The starting design, a 69-residue minibinder, lay with its third and fourth helices against a YbaK/aminoacyl-tRNA synthetase-associated domain-containing protein from Bacillota. All structures and effects on binding described here were computed, not measured.

Target sequence: MDLVQNILENAKVDYEFIFHEKQIYSAVEGAEYFGIKTGQTAPTLIIKTDKGHFAIIFSGSRNRIDFERIAKILNVSWAKLANKNKVQEITGFEPGSTPVVGLTLPAIFDKKLLQYPFVYGGSGQSNRTLKISPVTLTKLNQVVAFLDND

Starting binder sequence: MSEEEERELVELLKEAIRLRDVEAIVKIAKKLGYDPEDVMYYVRANGGLSKSEDEEIVRRLRELKEAAR

The predicted pose of the binder on its target:
């Protein structure tokens, strides 16, 4: 049982791992594969700031991350995407498989995800996707800030 | 490839994404030896690419991965 599965089992939450042979490389591909809207996907990125690293769990409906806005929300001087090699060093996961649970980082959570009963996010493995309630995600992560609807 | 060379290519990749230059993105990704997963990590954070542009990038990178096999 891997780290992500252990966390979910120990938390006794409702979740589903969906296994897929085809690797999914984008929110658009994921949405088509699962028959959902891109906004129901929950990609996770690692953000570097002058005050450390943060995770951001956001709706796939967002075209890009506004790092100036992120810096203001976090009250940091600057924010940028962590390099992929640094992501693996910090989290132990591949950047494209960054899980929505099991990170030991403070997190920014996108309120857009809360409109769905379930979201589809990274699981730590490229051959499986995690389907889980966004409310549960806010409880399983150290959420320090939210992205509001725009 | 040195760490400095990789950093320089990653900055070029980010710029190509900002410019929505699919050809440049694929070319730089090939030089970096990046899998589609690695490239899309940067695309998601740095670009406002269209659905069709995302699909084209992924399609071409899959082809490169298959051809290198």

On the binder's third helix, Tyr41 and Tyr42 rested against the target's Leu81 and Lys84, while Ala45 met its Phe67 and Leu81. The binder's Pro36, Met40, Val58 and Arg62 gathered around the target's Tyr25.

## Round 1: positions 37, 44 and 54

The binder received lysine in place of Glu37, lysine in place of Arg44 and glutamate in place of Asp54. Glu37 had hydrogen-bonded to the target's Gly96 and Ser97, Arg44 had touched its Pro43 and Phe58, and Asp54 had no steady contact. The replacements made predicted binding stronger and were carried forward.

Lys37 lost those bonds but stayed against the target's Tyr25 and Gly96, and Glu54 grazed its Ser26. Lys44 bonded to the target backbone at Gly60 and Arg62. Backbone carbonyls suit an ammonium group, though no replacement could be credited alone.

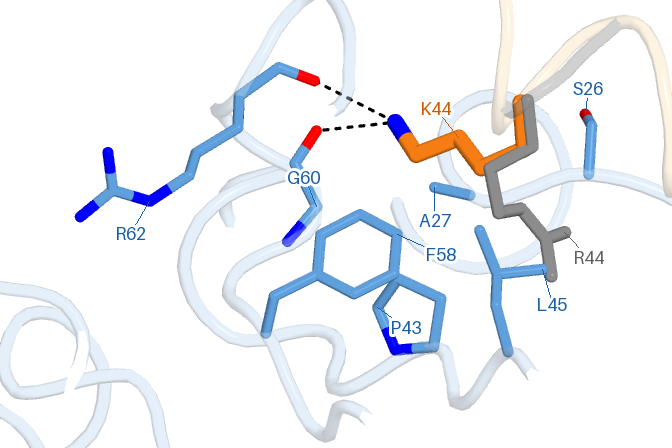
Lysine (orange) in place of Arg44 (gray), with target residues in blue, including Phe58, Gly60 and Arg62. Throughout, dashed lines are the polar contacts of just the one model drawn; some don't hold up in repeat predictions, and the text doesn't count them.

## Round 2: positions 40, 44 and 51

Tyrosine went in place of Met40, glutamate in place of Lys44 and methionine in place of Lys51. Met40 had touched the target's Tyr25, Lys44 its backbone, and Lys51 its Val28 and Glu32. The modelled interface was likely worse than that of the running best.

No reliable pose emerged. Glutamate cannot donate lysine's hydrogen bonds, and methionine cannot keep a salt bridge to Glu32, so either loss may have contributed.

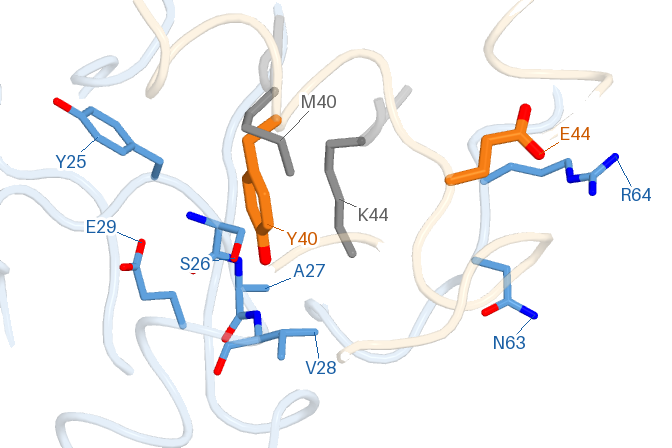
Glutamate in place of Lys44 and tyrosine in place of Met40, overlaid on the earlier pose near the target's Tyr25, Asn63 and Arg64.

## Round 3: position 11

Lysine was put in place of Glu11, a first-helix residue with no steady target contact. This seemed to enhance predicted affinity greatly, and the variant became the running best.

Lys11 made no steady contact either. Elsewhere, the binder's Asp38 gained contacts with the target's Pro95 and Gly96, and Ala45 reached its Leu45. The effect was presumably indirect, perhaps through charge balance.

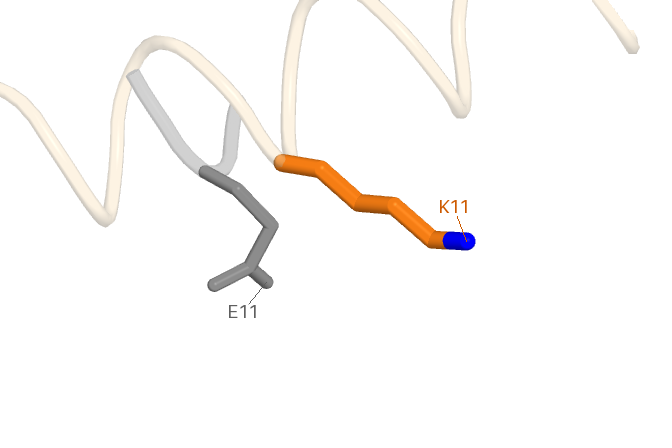
Lysine in place of Glu11, with no target residue near enough to show.

## Round 4: positions 6, 36 and 42

This variant had glutamine in place of Glu6, valine in place of Pro36 and phenylalanine in place of Tyr42. Glu6 had bonded to the target's Asn85, Pro36 had touched its Tyr25, and Tyr42 had lain against its Leu81 and Asn83, bonding to the Lys84 backbone. The variant was predicted to be much the weaker binder.

It could not be placed with confidence. Phenylalanine lacks tyrosine's hydrogen-bonding hydroxyl, one possible cause among three.

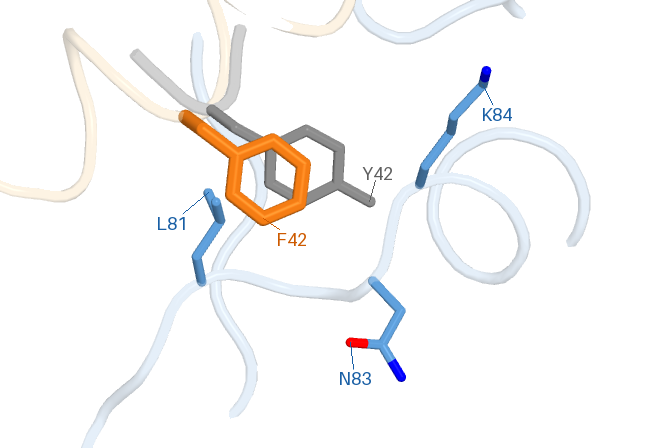
Phenylalanine in place of Tyr42, beside the target's Leu81, Asn83 and Lys84.

## Round 5: position 14

Alanine was tried in place of Lys14, which had hydrogen-bonded to the target's Asn83. Relative to the running best, this made a poorer binder in the prediction.

Ala14 had no steady contact, and the binder's Lys44 no longer rested on the target's Gly60. Losing a long, positive side chain may have mattered more than losing the bond itself.

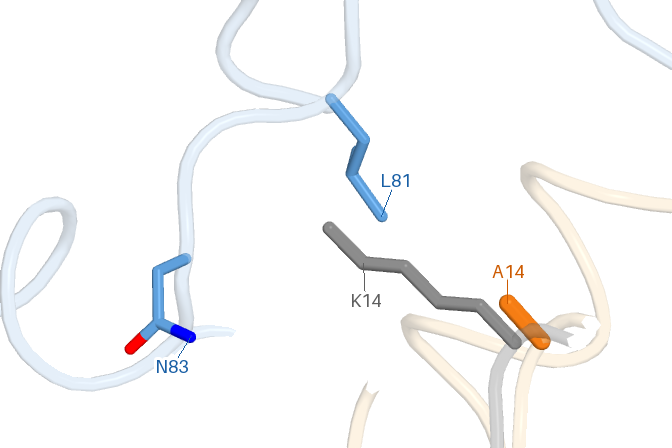
Alanine in place of Lys14, near the target's Leu81 and Asn83.

## Round 6: positions 6, 62 and 65

The binder took tyrosine in place of Glu6, tyrosine in place of Arg62 and phenylalanine in place of Lys65. Glu6 had bonded to the target's Asn85, Arg62 had paired with its Glu29, and Lys65 had bonded to its Gln23 and Tyr25. Predicted binding became far weaker.

The pose was uncertain. Bulky rings probably suited these polar contacts poorly, although their separate effects were unknown.

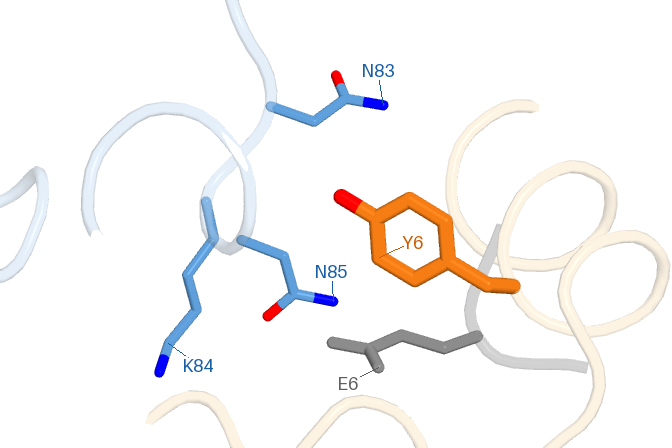
Tyrosine in place of Glu6, overlaid on the earlier pose near the target's Asn83, Lys84 and Asn85.

## Round 7: positions 36, 42 and 55

Isoleucine went in place of Pro36, glutamate in place of Tyr42 and valine in place of Glu55. The old residues had touched the target's Tyr25, Leu81 and Val28, respectively. The computed interface was likely far worse than that of the running best.

Ile36 and Val55 kept those partners, but Glu42 had no steady contact and the binder shifted. A carboxylate was probably a poor substitute for a ring lying against leucine.

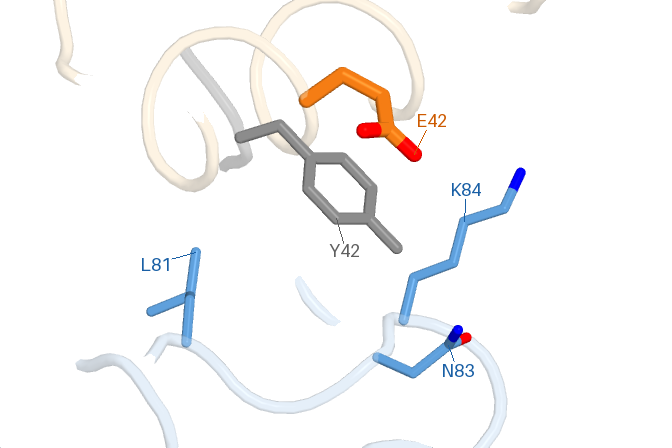
Glutamate in place of Tyr42, with the target's Leu81, Asn83 and Lys84.

## Round 8: positions 37, 45 and 51

The replacements were glycine in place of Lys37, serine in place of Ala45 and serine in place of Lys51. Lys37 had bonded to the target backbone at Ile24 and Gly96, Ala45 had touched its Leu45 and Leu81, and Lys51 its Val28. Together they seemed to diminish modelled affinity sharply.

Gly37 and Ser51 only brushed the target, while Ser45 set a hydroxyl against its Phe67 and Leu81. Lost reach, a looser helix and polarity in a nonpolar patch were all plausible causes.

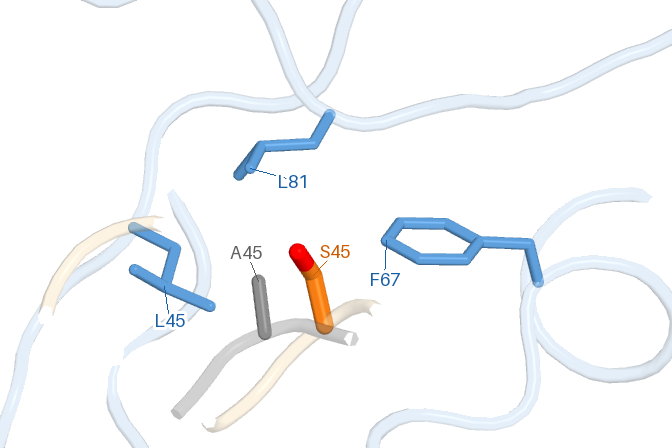
Serine in place of Ala45, near the target's Leu45, Phe67 and Leu81.

## Round 9: position 42

Leucine alone was put in place of Tyr42, the partner of the target's Leu81, Asn83 and Lys84. Built from the running best, this variant was computed to be by far the weaker binder.

No dependable pose was found. Hydrophobicity alone was apparently insufficient, which suggested that the site needed tyrosine's ring, its hydroxyl or both.

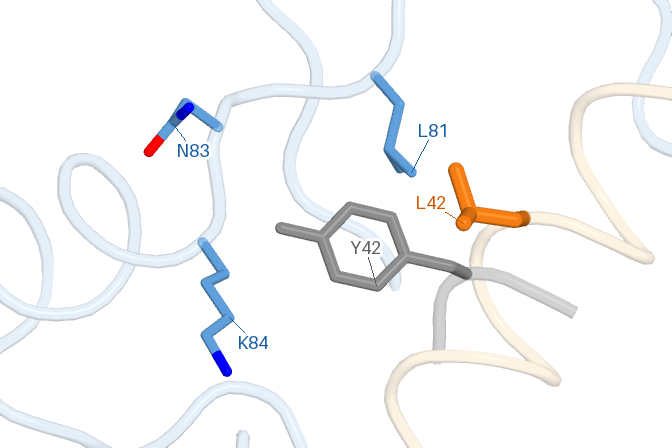
Leucine in place of Tyr42, beside the target's Leu81, Asn83 and Lys84.

## Round 10: positions 6, 42 and 49

Phenylalanine went in place of Glu6, arginine in place of Tyr42 and tryptophan in place of Leu49. Glu6 and Tyr42 had bonded to the target's Asn85 and Lys84, whereas Leu49 only skimmed its Asn63. The result was a much poorer predicted binder than the running best.

Its placement was unresolved. Removing Tyr42 may have been enough, given round 9.

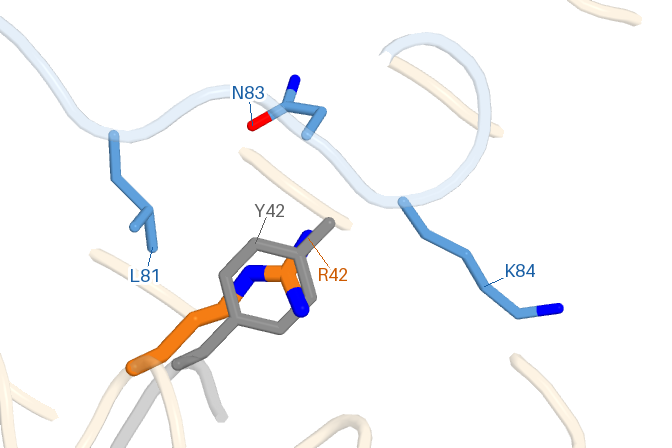
Arginine in place of Tyr42, overlaid on the earlier pose beside the target's Leu81, Asn83 and Lys84.

## Round 11: position 36

Arginine was tried in place of Pro36, which had rested on the target's Tyr25. This made predicted binding far weaker.

Arg36 kept that contact, bonded to the target's Gln23 backbone and formed a salt bridge with its Glu29. However, the binder's Lys37 left the target's Gly96 and Ser126. Proline's rigidity may have positioned the third helix, a role that new polar contacts could not fill.

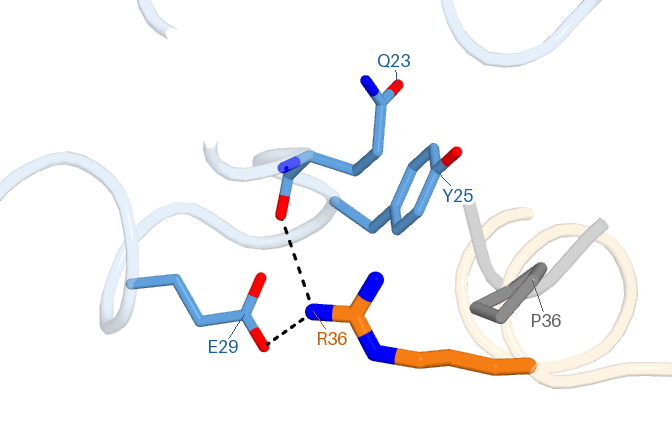
Arginine in place of Pro36, with the target's Gln23, Tyr25 and Glu29.

## Round 12: position 34

Glutamate went in place of Tyr34, a loop residue lying against the target's Lys84. The predicted interface was likely much worse than that of the running best.

Glu34 formed a salt bridge with Lys84, but the binder's Lys14 and Tyr41 lost bonds to the target's Asn83 and Ala82. The ring may have supported the surrounding structure better than a charge pair could.

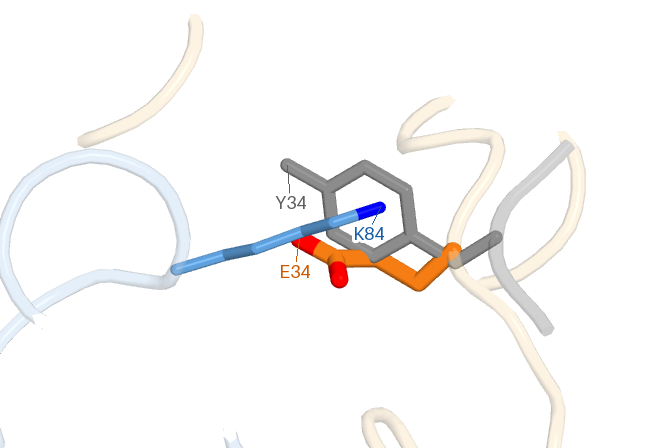
Glutamate in place of Tyr34, beside the target's Lys84.

## Round 13: positions 38, 42 and 62

This variant carried glutamate in place of Asp38, valine in place of Tyr42 and glutamate in place of Arg62. Asp38 and Arg62 had formed salt bridges with the target's Lys84 and Glu29, and Tyr42 had covered its Leu81. The combination seemed to diminish computed affinity severely.

No trustworthy pose resulted. Besides the loss of Tyr42, repulsion between the new Glu62 and the target's Glu29 may have contributed.

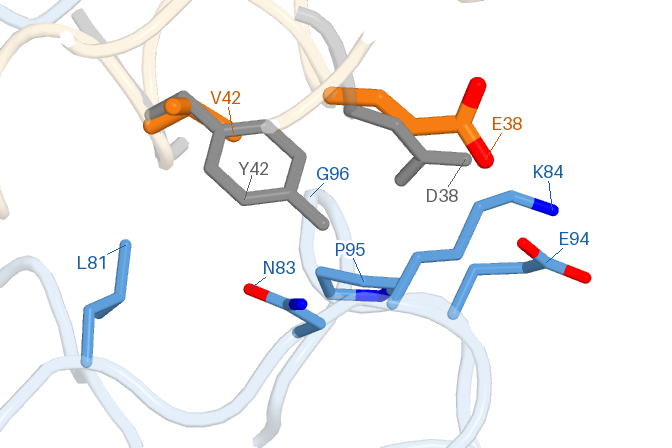
Glutamate in place of Asp38 and valine in place of Tyr42, overlaid on the earlier pose near the target's Leu81, Lys84 and Glu94.

## Round 14: position 46

Tyrosine was put in place of Asn46, which had only grazed the target's Phe67 and Leu81. The variant was predicted to be the stronger binder and became the running best.

Tyr46 settled against both residues and hydrogen-bonded to the Leu81 backbone. Its ring probably covered nonpolar surface that asparagine had left open.

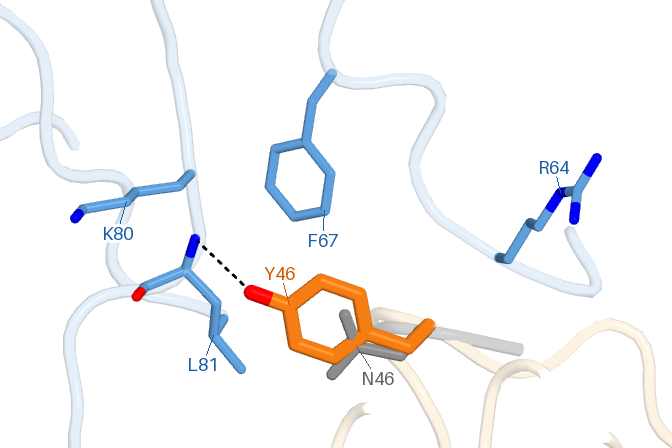
Tyrosine in place of Asn46, with the target's Arg64, Phe67, Lys80 and Leu81.

## Round 15: positions 38, 62 and 64

Threonine went in place of Asp38, isoleucine in place of Arg62 and alanine in place of Leu64. Asp38 had touched the target's Lys84, Pro95 and Gly96, Arg62 its Gln23, Tyr25 and Glu29, and Leu64 nothing steadily. The variant was a roughly equivalent binder in the model, and the running best stood.

Thr38 stayed on Lys84, Ile62 stayed on Tyr25, and Ala64 remained clear of the target. Relief of repulsion from the target's Glu94 and Lys22 may have offset the lost polar bonds.

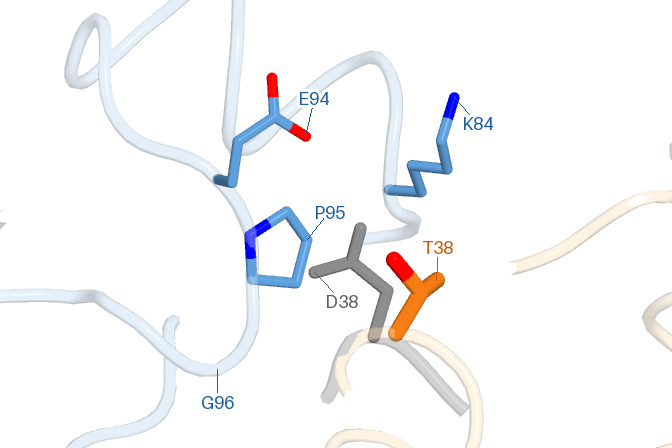
Threonine in place of Asp38, near the target's Lys84, Glu94, Pro95 and Gly96.

## Round 16: position 14

Arginine was tried in place of Lys14, the hydrogen-bond partner of the target's Asn83. Predicted binding was little different, and lysine was retained.

Arg14 made no steady contact, so that bond appeared dispensable. Set beside the alanine of round 5, this suggested that length or positive charge mattered here.

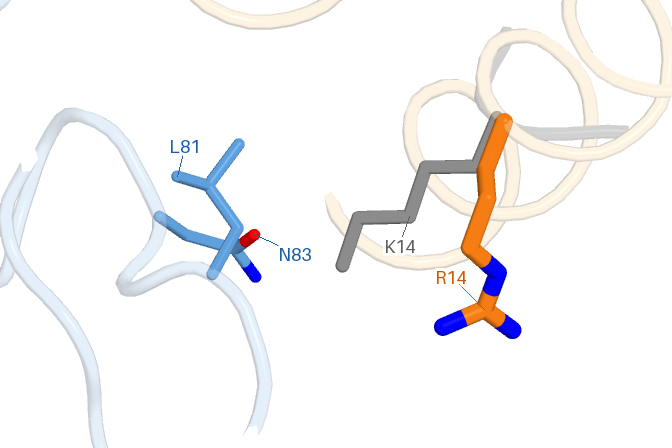
Arginine in place of Lys14, near the target's Leu81 and Asn83.

## Round 17: position 38

Threonine alone went in place of Asp38, which had bonded to the target's Gly96 backbone close to Glu94. The modelled interface was likely about equal to that of the running best, which was kept.

Thr38 touched the target's Lys84 and bonded to its Pro95 backbone instead. A small polar side chain apparently sufficed without a charge.

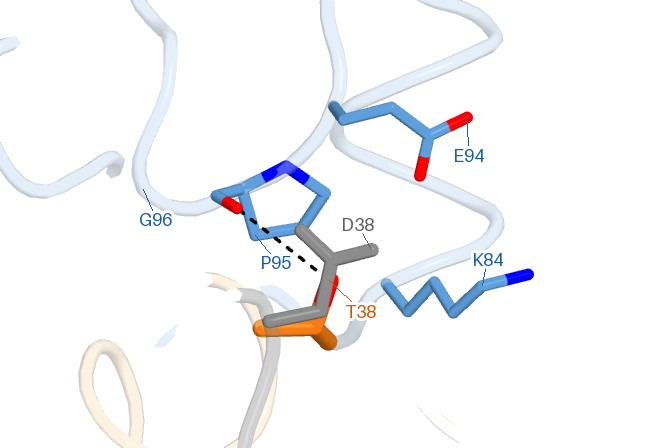
Threonine in place of Asp38, with the target's Lys84, Glu94, Pro95 and Gly96.

## What the target favored

The best design came from round 14 and carried Lys11, Lys37, Lys44, Tyr46 and Glu54. It had a confidently modelled interface and was predicted to bind far better than the starting design.

Final binder sequence: MSEEEERELVKLLKEAIRLRDVEAIVKIAKKLGYDPKDVMYYVKAYGGLSKSEEEEIVRRLRELKEAAR

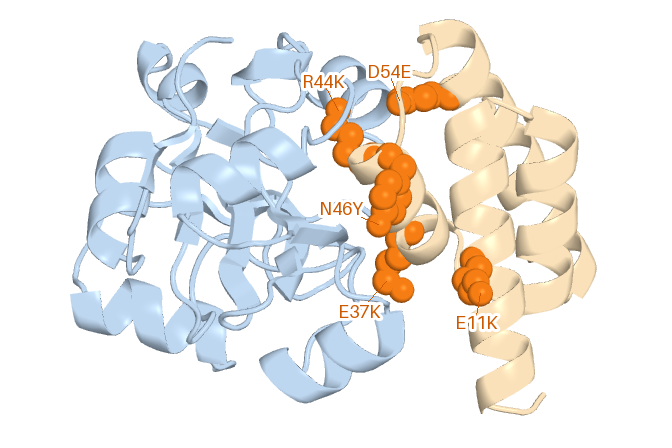
The final complex, with the target pale blue, the binder pale orange and the changed side chains as orange spheres.

The predictions favored binder tyrosines at 42 and 46 around the target's Leu81, and at 34 against its Lys84. Tyr41, never varied, also contacted Leu81. Proline suited position 36, beside the target's Tyr25. Lysines at 37 and 44 and alanine at 45 belonged to the best design, though none was tested alone. Lysine was favored over glutamate at 11, away from the interface, while 14 accepted lysine or arginine and 38 accepted aspartate or threonine.

The predictions argued against replacing Tyr42, shortening Lys14 to alanine, or giving up Pro36 or Tyr34 for a salt bridge. The clearest direct gain came from a tyrosine that covered the target's nonpolar patch at Phe67 and Leu81 while bonding to the adjacent backbone.